Our target is an MmcQ/YjbR family DNA-binding protein from Cellulomonas: MATWEDVAAAVTALPDTAEPTPRRWTAHGRGLVWERPLRRSDHEALGPDAWPGEIVCVRTPDLDAKDALLASAPDVWFTTPHFHGYPAVLARLERLDADEAAEVVTDGWLSLVPRRTARAWLDAHPEVAPG

And here is the nanobody we start from: QVQLQESGGGLVQAGGSLRLSCAASGTTIRLYDAGWYRQAPGKEREFVAAITWSGRTRYADSVKGRFTISRDNAKNTVYLQMNSLKPEDTAVYYCAVRDILGGDSGRPTYWGQGTQVTVSS

Backbone model:
Amino acid sequence: MATWEDVAAAVTALPDTAEPTPRRWTAHGRGLVWERPLRRSDHEALGPDAWPGEIVCVRTPDLDAKDALLASAPDVWFTTPHFHGYPAVLARLERLDADEAAEVVTDGWLSLVPRRTARAWLDAHPEVAPG
Amino acid sequence: QVQLQESGGGLVQAGGSLRLSCAASGTTIRLYDAGWYRQAPGKEREFVAAITWSGRTRYADSVKGRFTISRDNAKNTVYLQMNSLKPEDTAVYYCAVRDILGGDSGRPTYWGQGTQVTVSS
């Protein structure tokens, strides 16, 4: 079960990140992960599936990565019509594992920062991608 | 240019097993996310399994506990072990990889040509 502290820790472990407003984090000035409460149109679309708890939105590398998350754990990950065609996915924070949160945030971060920044980080962390 | 060649498909009776292989050439795929997708006639292509560059795996609910994705970076190959096969697993299975670092053209997904898996009842 992840907390907002777990999300913040995942982002601060990565360079070229910031929190310009509370619970909204950027990578290289672009939205990476943020608190995203449901809006009226989301409630209409989701009906009884609307999550009453905390909701986090995470940028995915592309739409295929988004679809993989949605298909793999639909009790955790979801989307709405508002996000159709956009590479970001929503999670029920209380159902998200903290280690998974960190991994998904890192995947999003890799897709947002310059290649040189991502390469430098990978070179400094060989344990995450052994040869 | 990344090229992917799937193998290991075929005809198998329900309850049987197959192991699919996806051999990559044209680059090393160590820093690529990889996955398997399938498409049955008249249906949209659907996600089956993924393995990230760091080794994390994800599975569609319909295959959890029966399928295992793995990778061997030394052989530049991705695998899908398919156990307890059911007729509904019948489809063309596609391997896909995506460079996690991207390039001038973004992070394109490269696809294999597919291998047929047919599960008879």

We number each chain sequentially, without an antibody scheme. All the structures and binding outcomes are computational estimates, and none has been measured.

The site is mostly helical. Its acidic residues Asp62, Glu100, Glu103 and Asp107 pair with the binder's Arg56 and Arg58 in CDR2 and Arg98 in CDR3. A hydrophobic patch around the target's Leu110, Leu122 and Val128 holds the binder's Trp53, while CDR3 lies against the helix carrying the target's Arg115.

Here's what changing Arg98 to Leu does to this binder: it sharply lowers predicted affinity. The arginine forms a salt bridge with the target's Asp62, whereas the leucine variant finds no reliable binding position. A greasy side chain may be unwelcome beside that acid. The starting design remains our reference, the best so far.

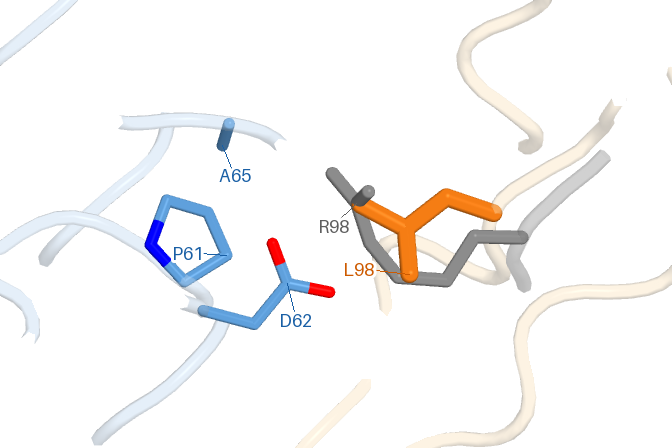
Arg98 (gray) to Leu (orange), with the target's Pro61, Asp62 and Ala65 in blue. In every panel, a dashed line is a polar contact in that particular model; the discussion ignores those that don't recur across predictions.

The Leu101 to Pro variant is built from the reference, and is predicted to be neither stronger nor weaker. In CDR3, leucine rests against the target's Arg115, Ala118, Arg119 and Leu122; proline only grazes that area. A new hydrogen bond from the binder's Thr52 to the target's Glu103 may help compensate. In a tie, we keep the reference.

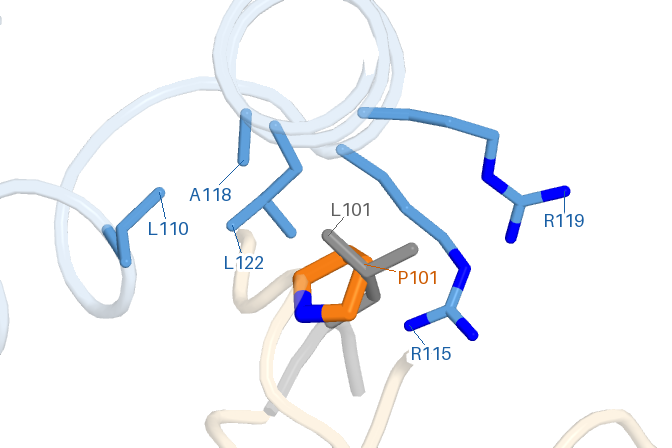
Leu101 to Pro, beside the target's Arg115, Ala118 and Leu122.

The Tyr59 to Ile variant is expected to bind more avidly than the reference. Both side chains at this CDR2 position merely brush the target's Ala71 and Ser72, and the binder's Asp99 loses its salt bridge to the target's Arg115. The contacts don't explain the gain, but Ile59 carries forward.

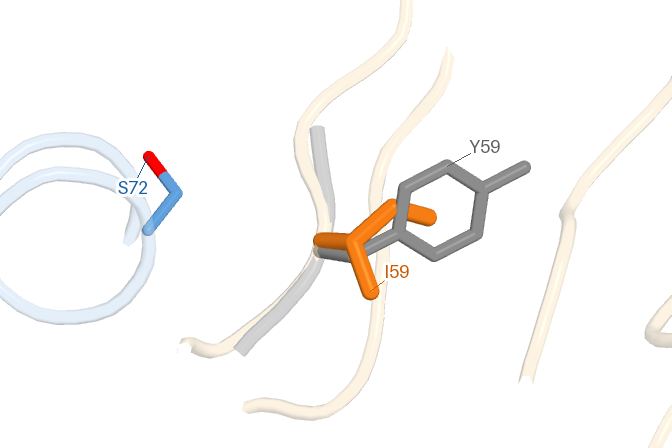
Tyr59 to Ile, near the target's Ser72.

With Arg58 to Tyr, the modelled grip on the target improves. Arginine lies against the target's Leu69 and pairs with Glu100. Tyrosine gives up that salt bridge but covers both Leu69 and Ser72, so a broad ring may suit this uncharged patch better. Tyr58 joins the reference.

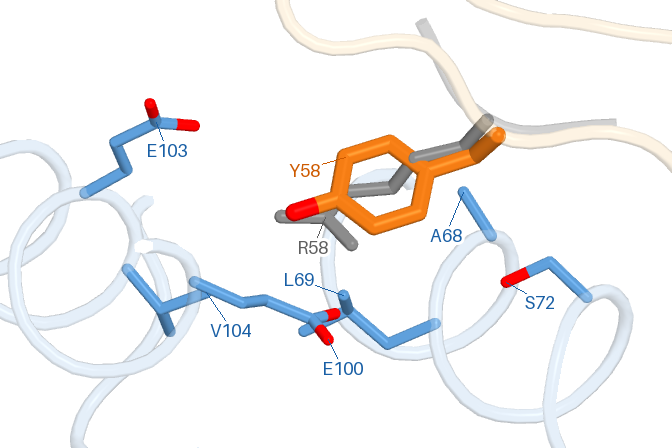
Arg58 to Tyr, with the target's Leu69, Ser72 and Glu100.

Here's what Ser54 to Arg does: it raises predicted affinity. Serine, in CDR2, hardly reaches the target's Glu103 and Val128, while arginine settles against both. Its length probably helps, as may a positive charge near acids, although no salt bridge appears. We keep Arg54.

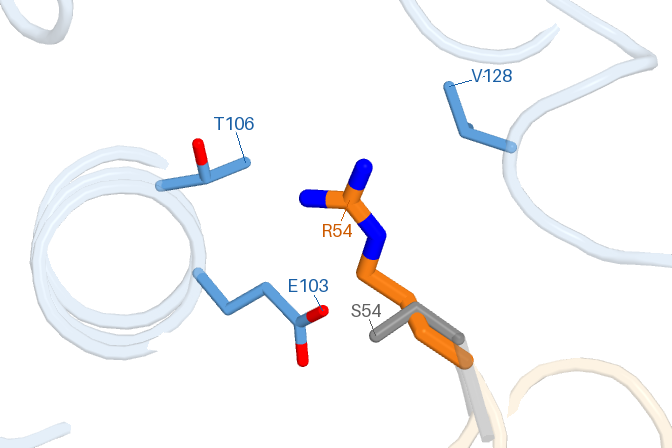
Ser54 to Arg, with the target's Glu103, Thr106 and Val128.

Built on that reference, the Gly102 to Phe variant is computed to be neither stronger nor weaker. Glycine's backbone hydrogen-bonds to the target's Arg115. Phenylalanine instead leans on the target's Pro61 and Ser111, and the binder's Leu101 takes over the backbone bond. The added packing brings no clear benefit, so glycine stays.

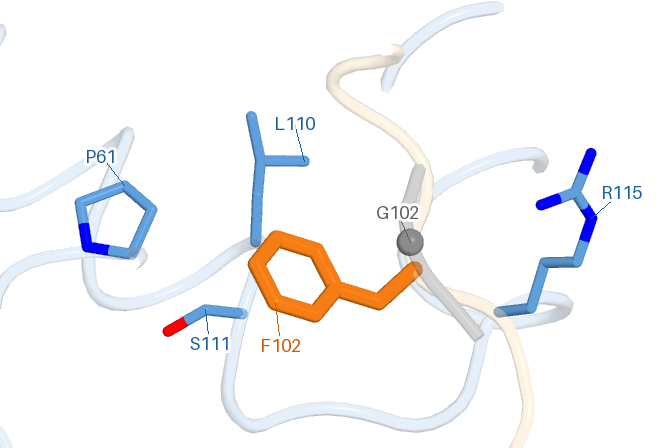
Gly102 to Phe, with the target's Pro61, Ser111 and Arg115.

The Arg56 to Tyr variant is expected to bind less avidly than the reference. Either residue lies against the target's Glu100 and Glu103, but only arginine makes a salt bridge with Glu103. Hydrogen bonds from the binder's Trp53 and Tyr58 disappear too. This acidic surface seems to prefer a positive partner, and Arg56 remains.

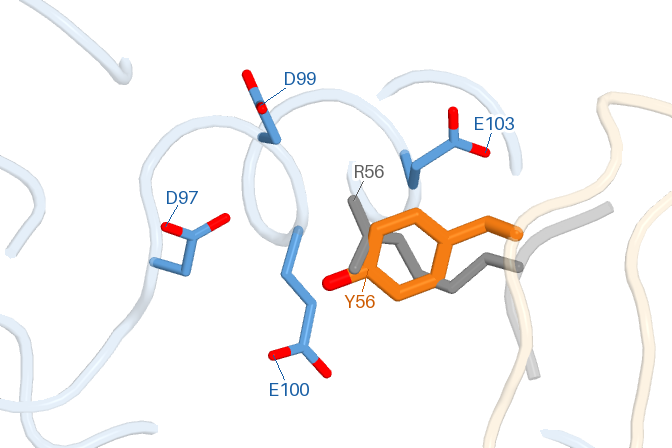
Arg56 to Tyr, with the target's Asp97, Glu100 and Glu103.

With Arg54 to Leu, the binder is predicted to grip worse. Leucine preserves the packing against the target's Glu103 and Val128, which suggests that filling the space is not enough. It offers the glutamate neither charge nor hydrogen bonds, and we set it aside.

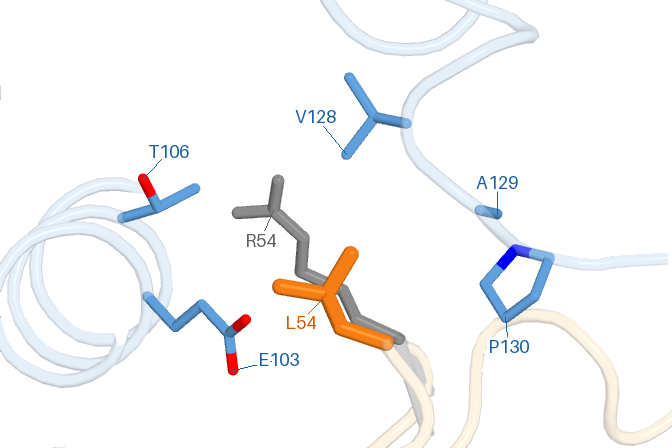
Arg54 to Leu, near the target's Glu103, Val128 and Pro130.

Here's what Arg54 to His does: it leaves predicted affinity about the same. Histidine trades packing against the target's Val128 for Asp107, stays against Glu103, and hydrogen-bonds to Asp107 and the Glu103 backbone. Those polar contacts plausibly make up for losing arginine. The reference stands.

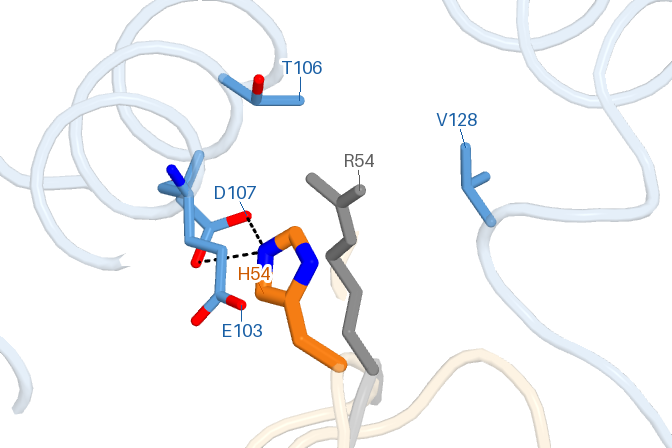
Arg54 to His, with the target's Glu103, Asp107 and Val128.

The next round changes Leu31 to Val, giving the weaker binder in the prediction. This CDR1 leucine lightly touches the target's Leu122 and Ala129, and the shorter valine reaches only Ala129. Lost reach toward the hydrophobic patch may matter, though such faint contacts are thin evidence. Leucine stays.

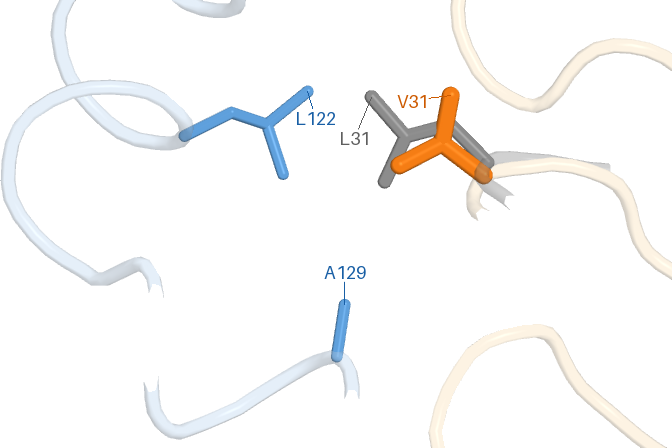
Leu31 to Val, beside the target's Leu122 and Ala129.

The Arg54 to Ile variant is expected to bind less avidly than the reference. Like leucine, isoleucine keeps arginine's packing against the target's Glu103 and Val128. Again, pure hydrocarbon seems a poorer match beside the acid, and we retain arginine.

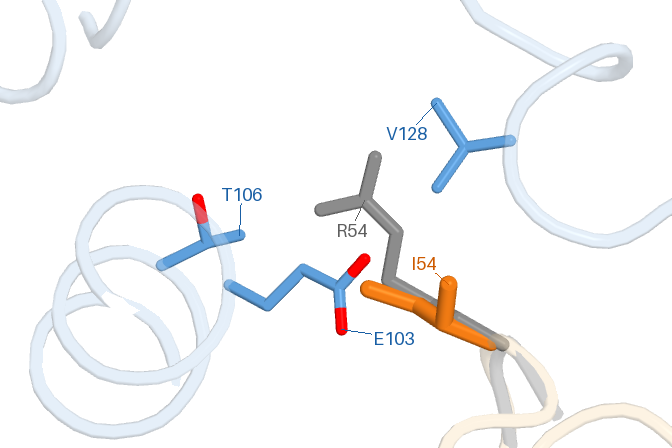
Arg54 to Ile, with the target's Glu103, Thr106 and Val128.

With Leu101 to Ile, the modelled grip is about the same. In the current reference, leucine contacts the target's Ala118 and Leu122; isoleucine adds Arg115 and Arg119. Together with the proline result, this suggests that the extent of packing here matters little. We keep leucine.

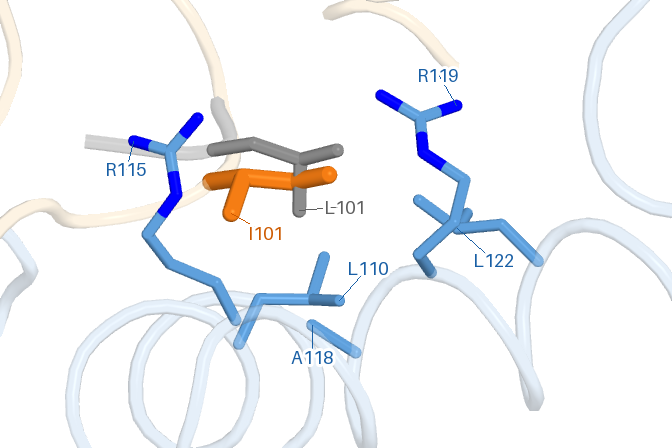
Leu101 to Ile, with the target's Arg115, Ala118, Arg119 and Leu122.

Here's what Arg98 to Pro does: it greatly lowers predicted affinity. The reference's arginine now forms its salt bridge with the target's Asp64. Proline makes no lasting contact, the binder shifts, and its Gly102 loses the bond to the target's Arg115. Proline's constrained backbone may distort CDR3, and we drop the substitution.

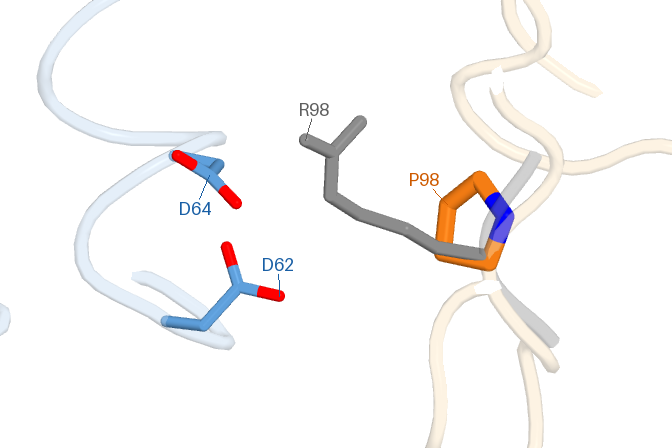
Arg98 to Pro, near the target's Asp62 and Asp64.

The Arg98 to His variant, built from the same reference, is predicted to be neither stronger nor weaker. Histidine still rests against the target's Asp64 but forms no salt bridge, so that charge pair appears dispensable. The reference is unchanged.

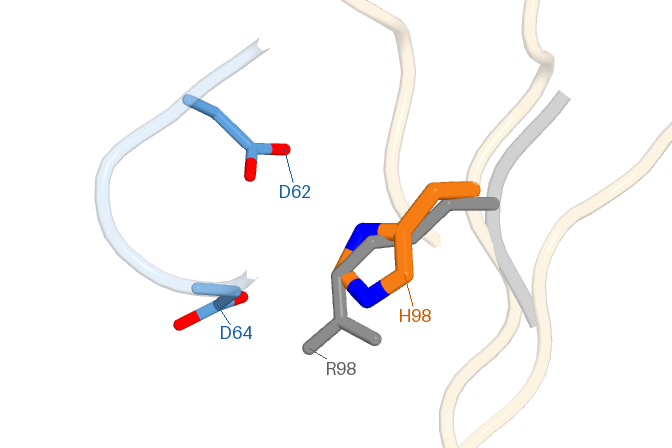
Arg98 to His, near the target's Asp62 and Asp64.

The Arg98 to Ser variant is expected to bind about as well as the reference. Serine gives up the target's Asp64 and just skims Asp62, while the binder's Asp99 regains its salt bridge to the target's Arg115. Across the four substitutions here, polarity seems to matter more than size or charge, although leucine was tried in an earlier design. Arginine stays.

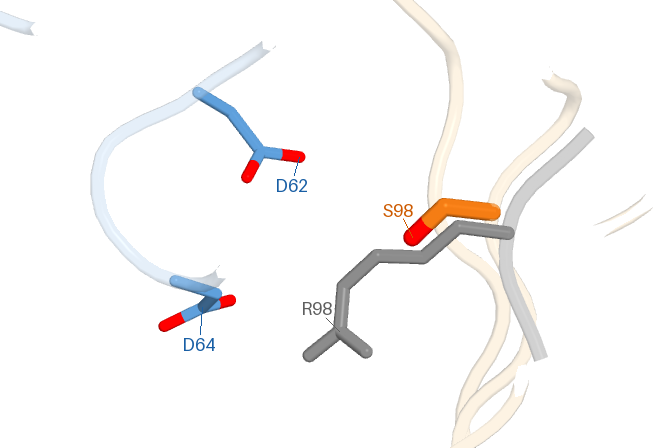
Arg98 to Ser, near the target's Asp62 and Asp64.

With Arg54 to Asn, the predicted grip is far worse, so we keep arginine. Asparagine only grazes the target's Glu103, Val128 and Pro130, where arginine packs against the first two. The binder's Arg107 also loses a salt bridge to the target's Asp62. Polarity without reach seems insufficient here.

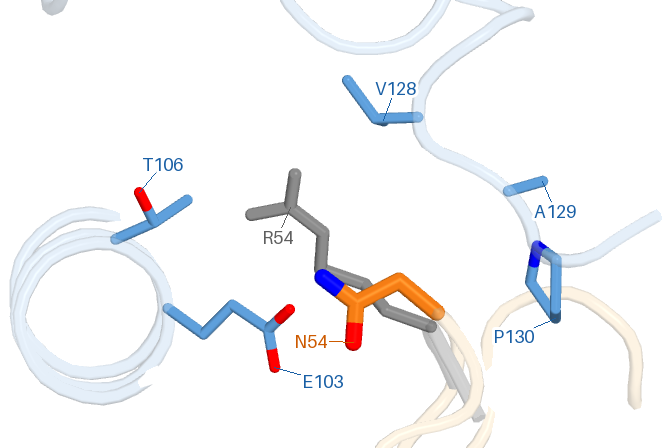
Arg54 to Asn, with the target's Glu103, Val128 and Pro130.

Here's what Gly103 to Ala does: it leaves computed affinity essentially unchanged. This CDR3 glycine scarcely meets the target's Arg115, and alanine has no consistent contact, so there is apparently little to lose. The reference holds.

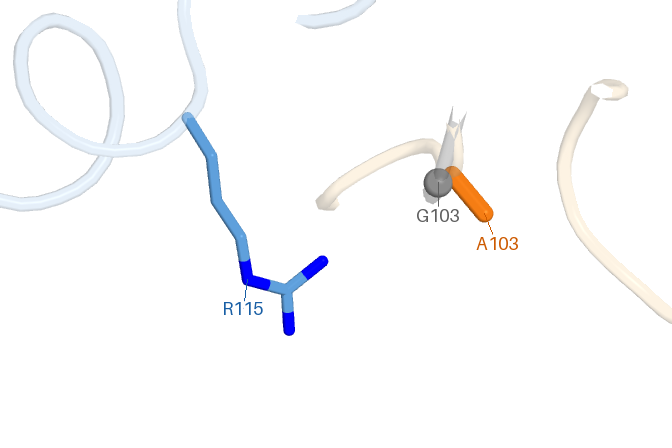
Gly103 to Ala, near the target's Arg115.

The Gly103 to Asp variant is built from the reference, and is predicted to be neither stronger nor weaker. Glycine's faint contact with the target's Arg115 becomes a backbone hydrogen bond, and the binder's Asp104 gains a salt bridge to that arginine. The cost of shedding water may offset these bonds. Glycine stays.

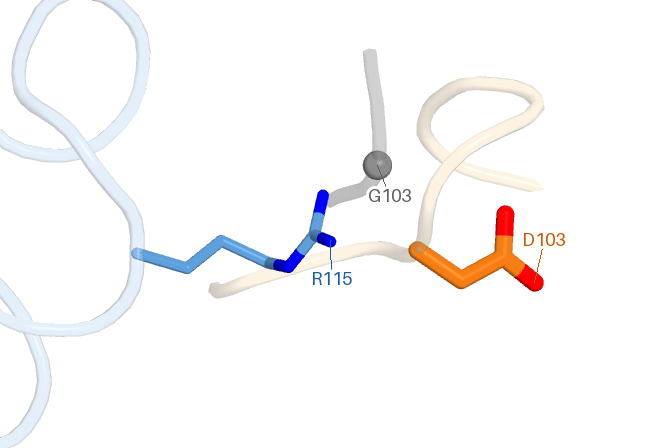
Gly103 to Asp, near the target's Arg115.

The best design overall carries Ser54 to Arg, Arg58 to Tyr and Tyr59 to Ile, all in CDR2: QVQLQESGGGLVQAGGSLRLSCAASGTTIRLYDAGWYRQAPGKEREFVAAITWRGRTYIADSVKGRFTISRDNAKNTVYLQMNSLKPEDTAVYYCAVRDILGGDSGRPTYWGQGTQVTVSS

It is predicted to bind far better than the starting nanobody, with a confidently modelled interface.

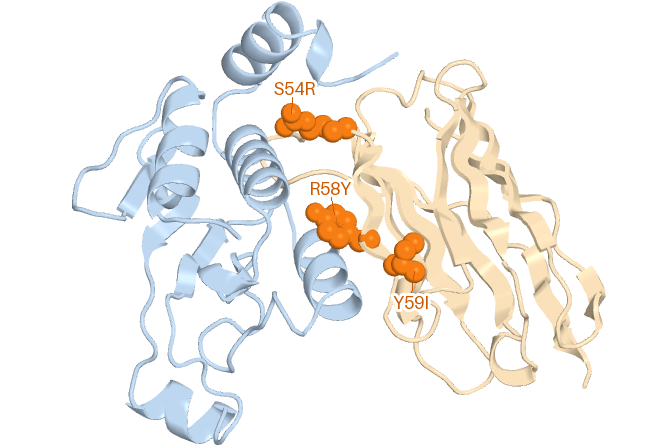
The final complex, with the target pale blue, the binder pale orange and the substituted side chains as orange spheres.

So what does this target want? The predictions favor a CDR2 that serves both its acidic and its hydrophobic surfaces. The binder's Trp53, never varied, sits on the target's Leu110, Leu122, Val128 and Ala129. Binder position 54 does best with arginine or histidine, polar side chains that reach the target's Glu103, and position 56 favors arginine over tyrosine against the same acid. Tyrosine suits position 58, over the target's Leu69 and Ser72. Isoleucine is favored at 59 and leucine at 31, though both make little contact.

In CDR3, the predictions favor a polar residue at 98, facing the target's aspartates, and tolerate the substitutions tried at 101 to 103 without rewarding them. They argue against leucine or isoleucine at binder position 54, and most strongly against asparagine there and leucine or proline at 98.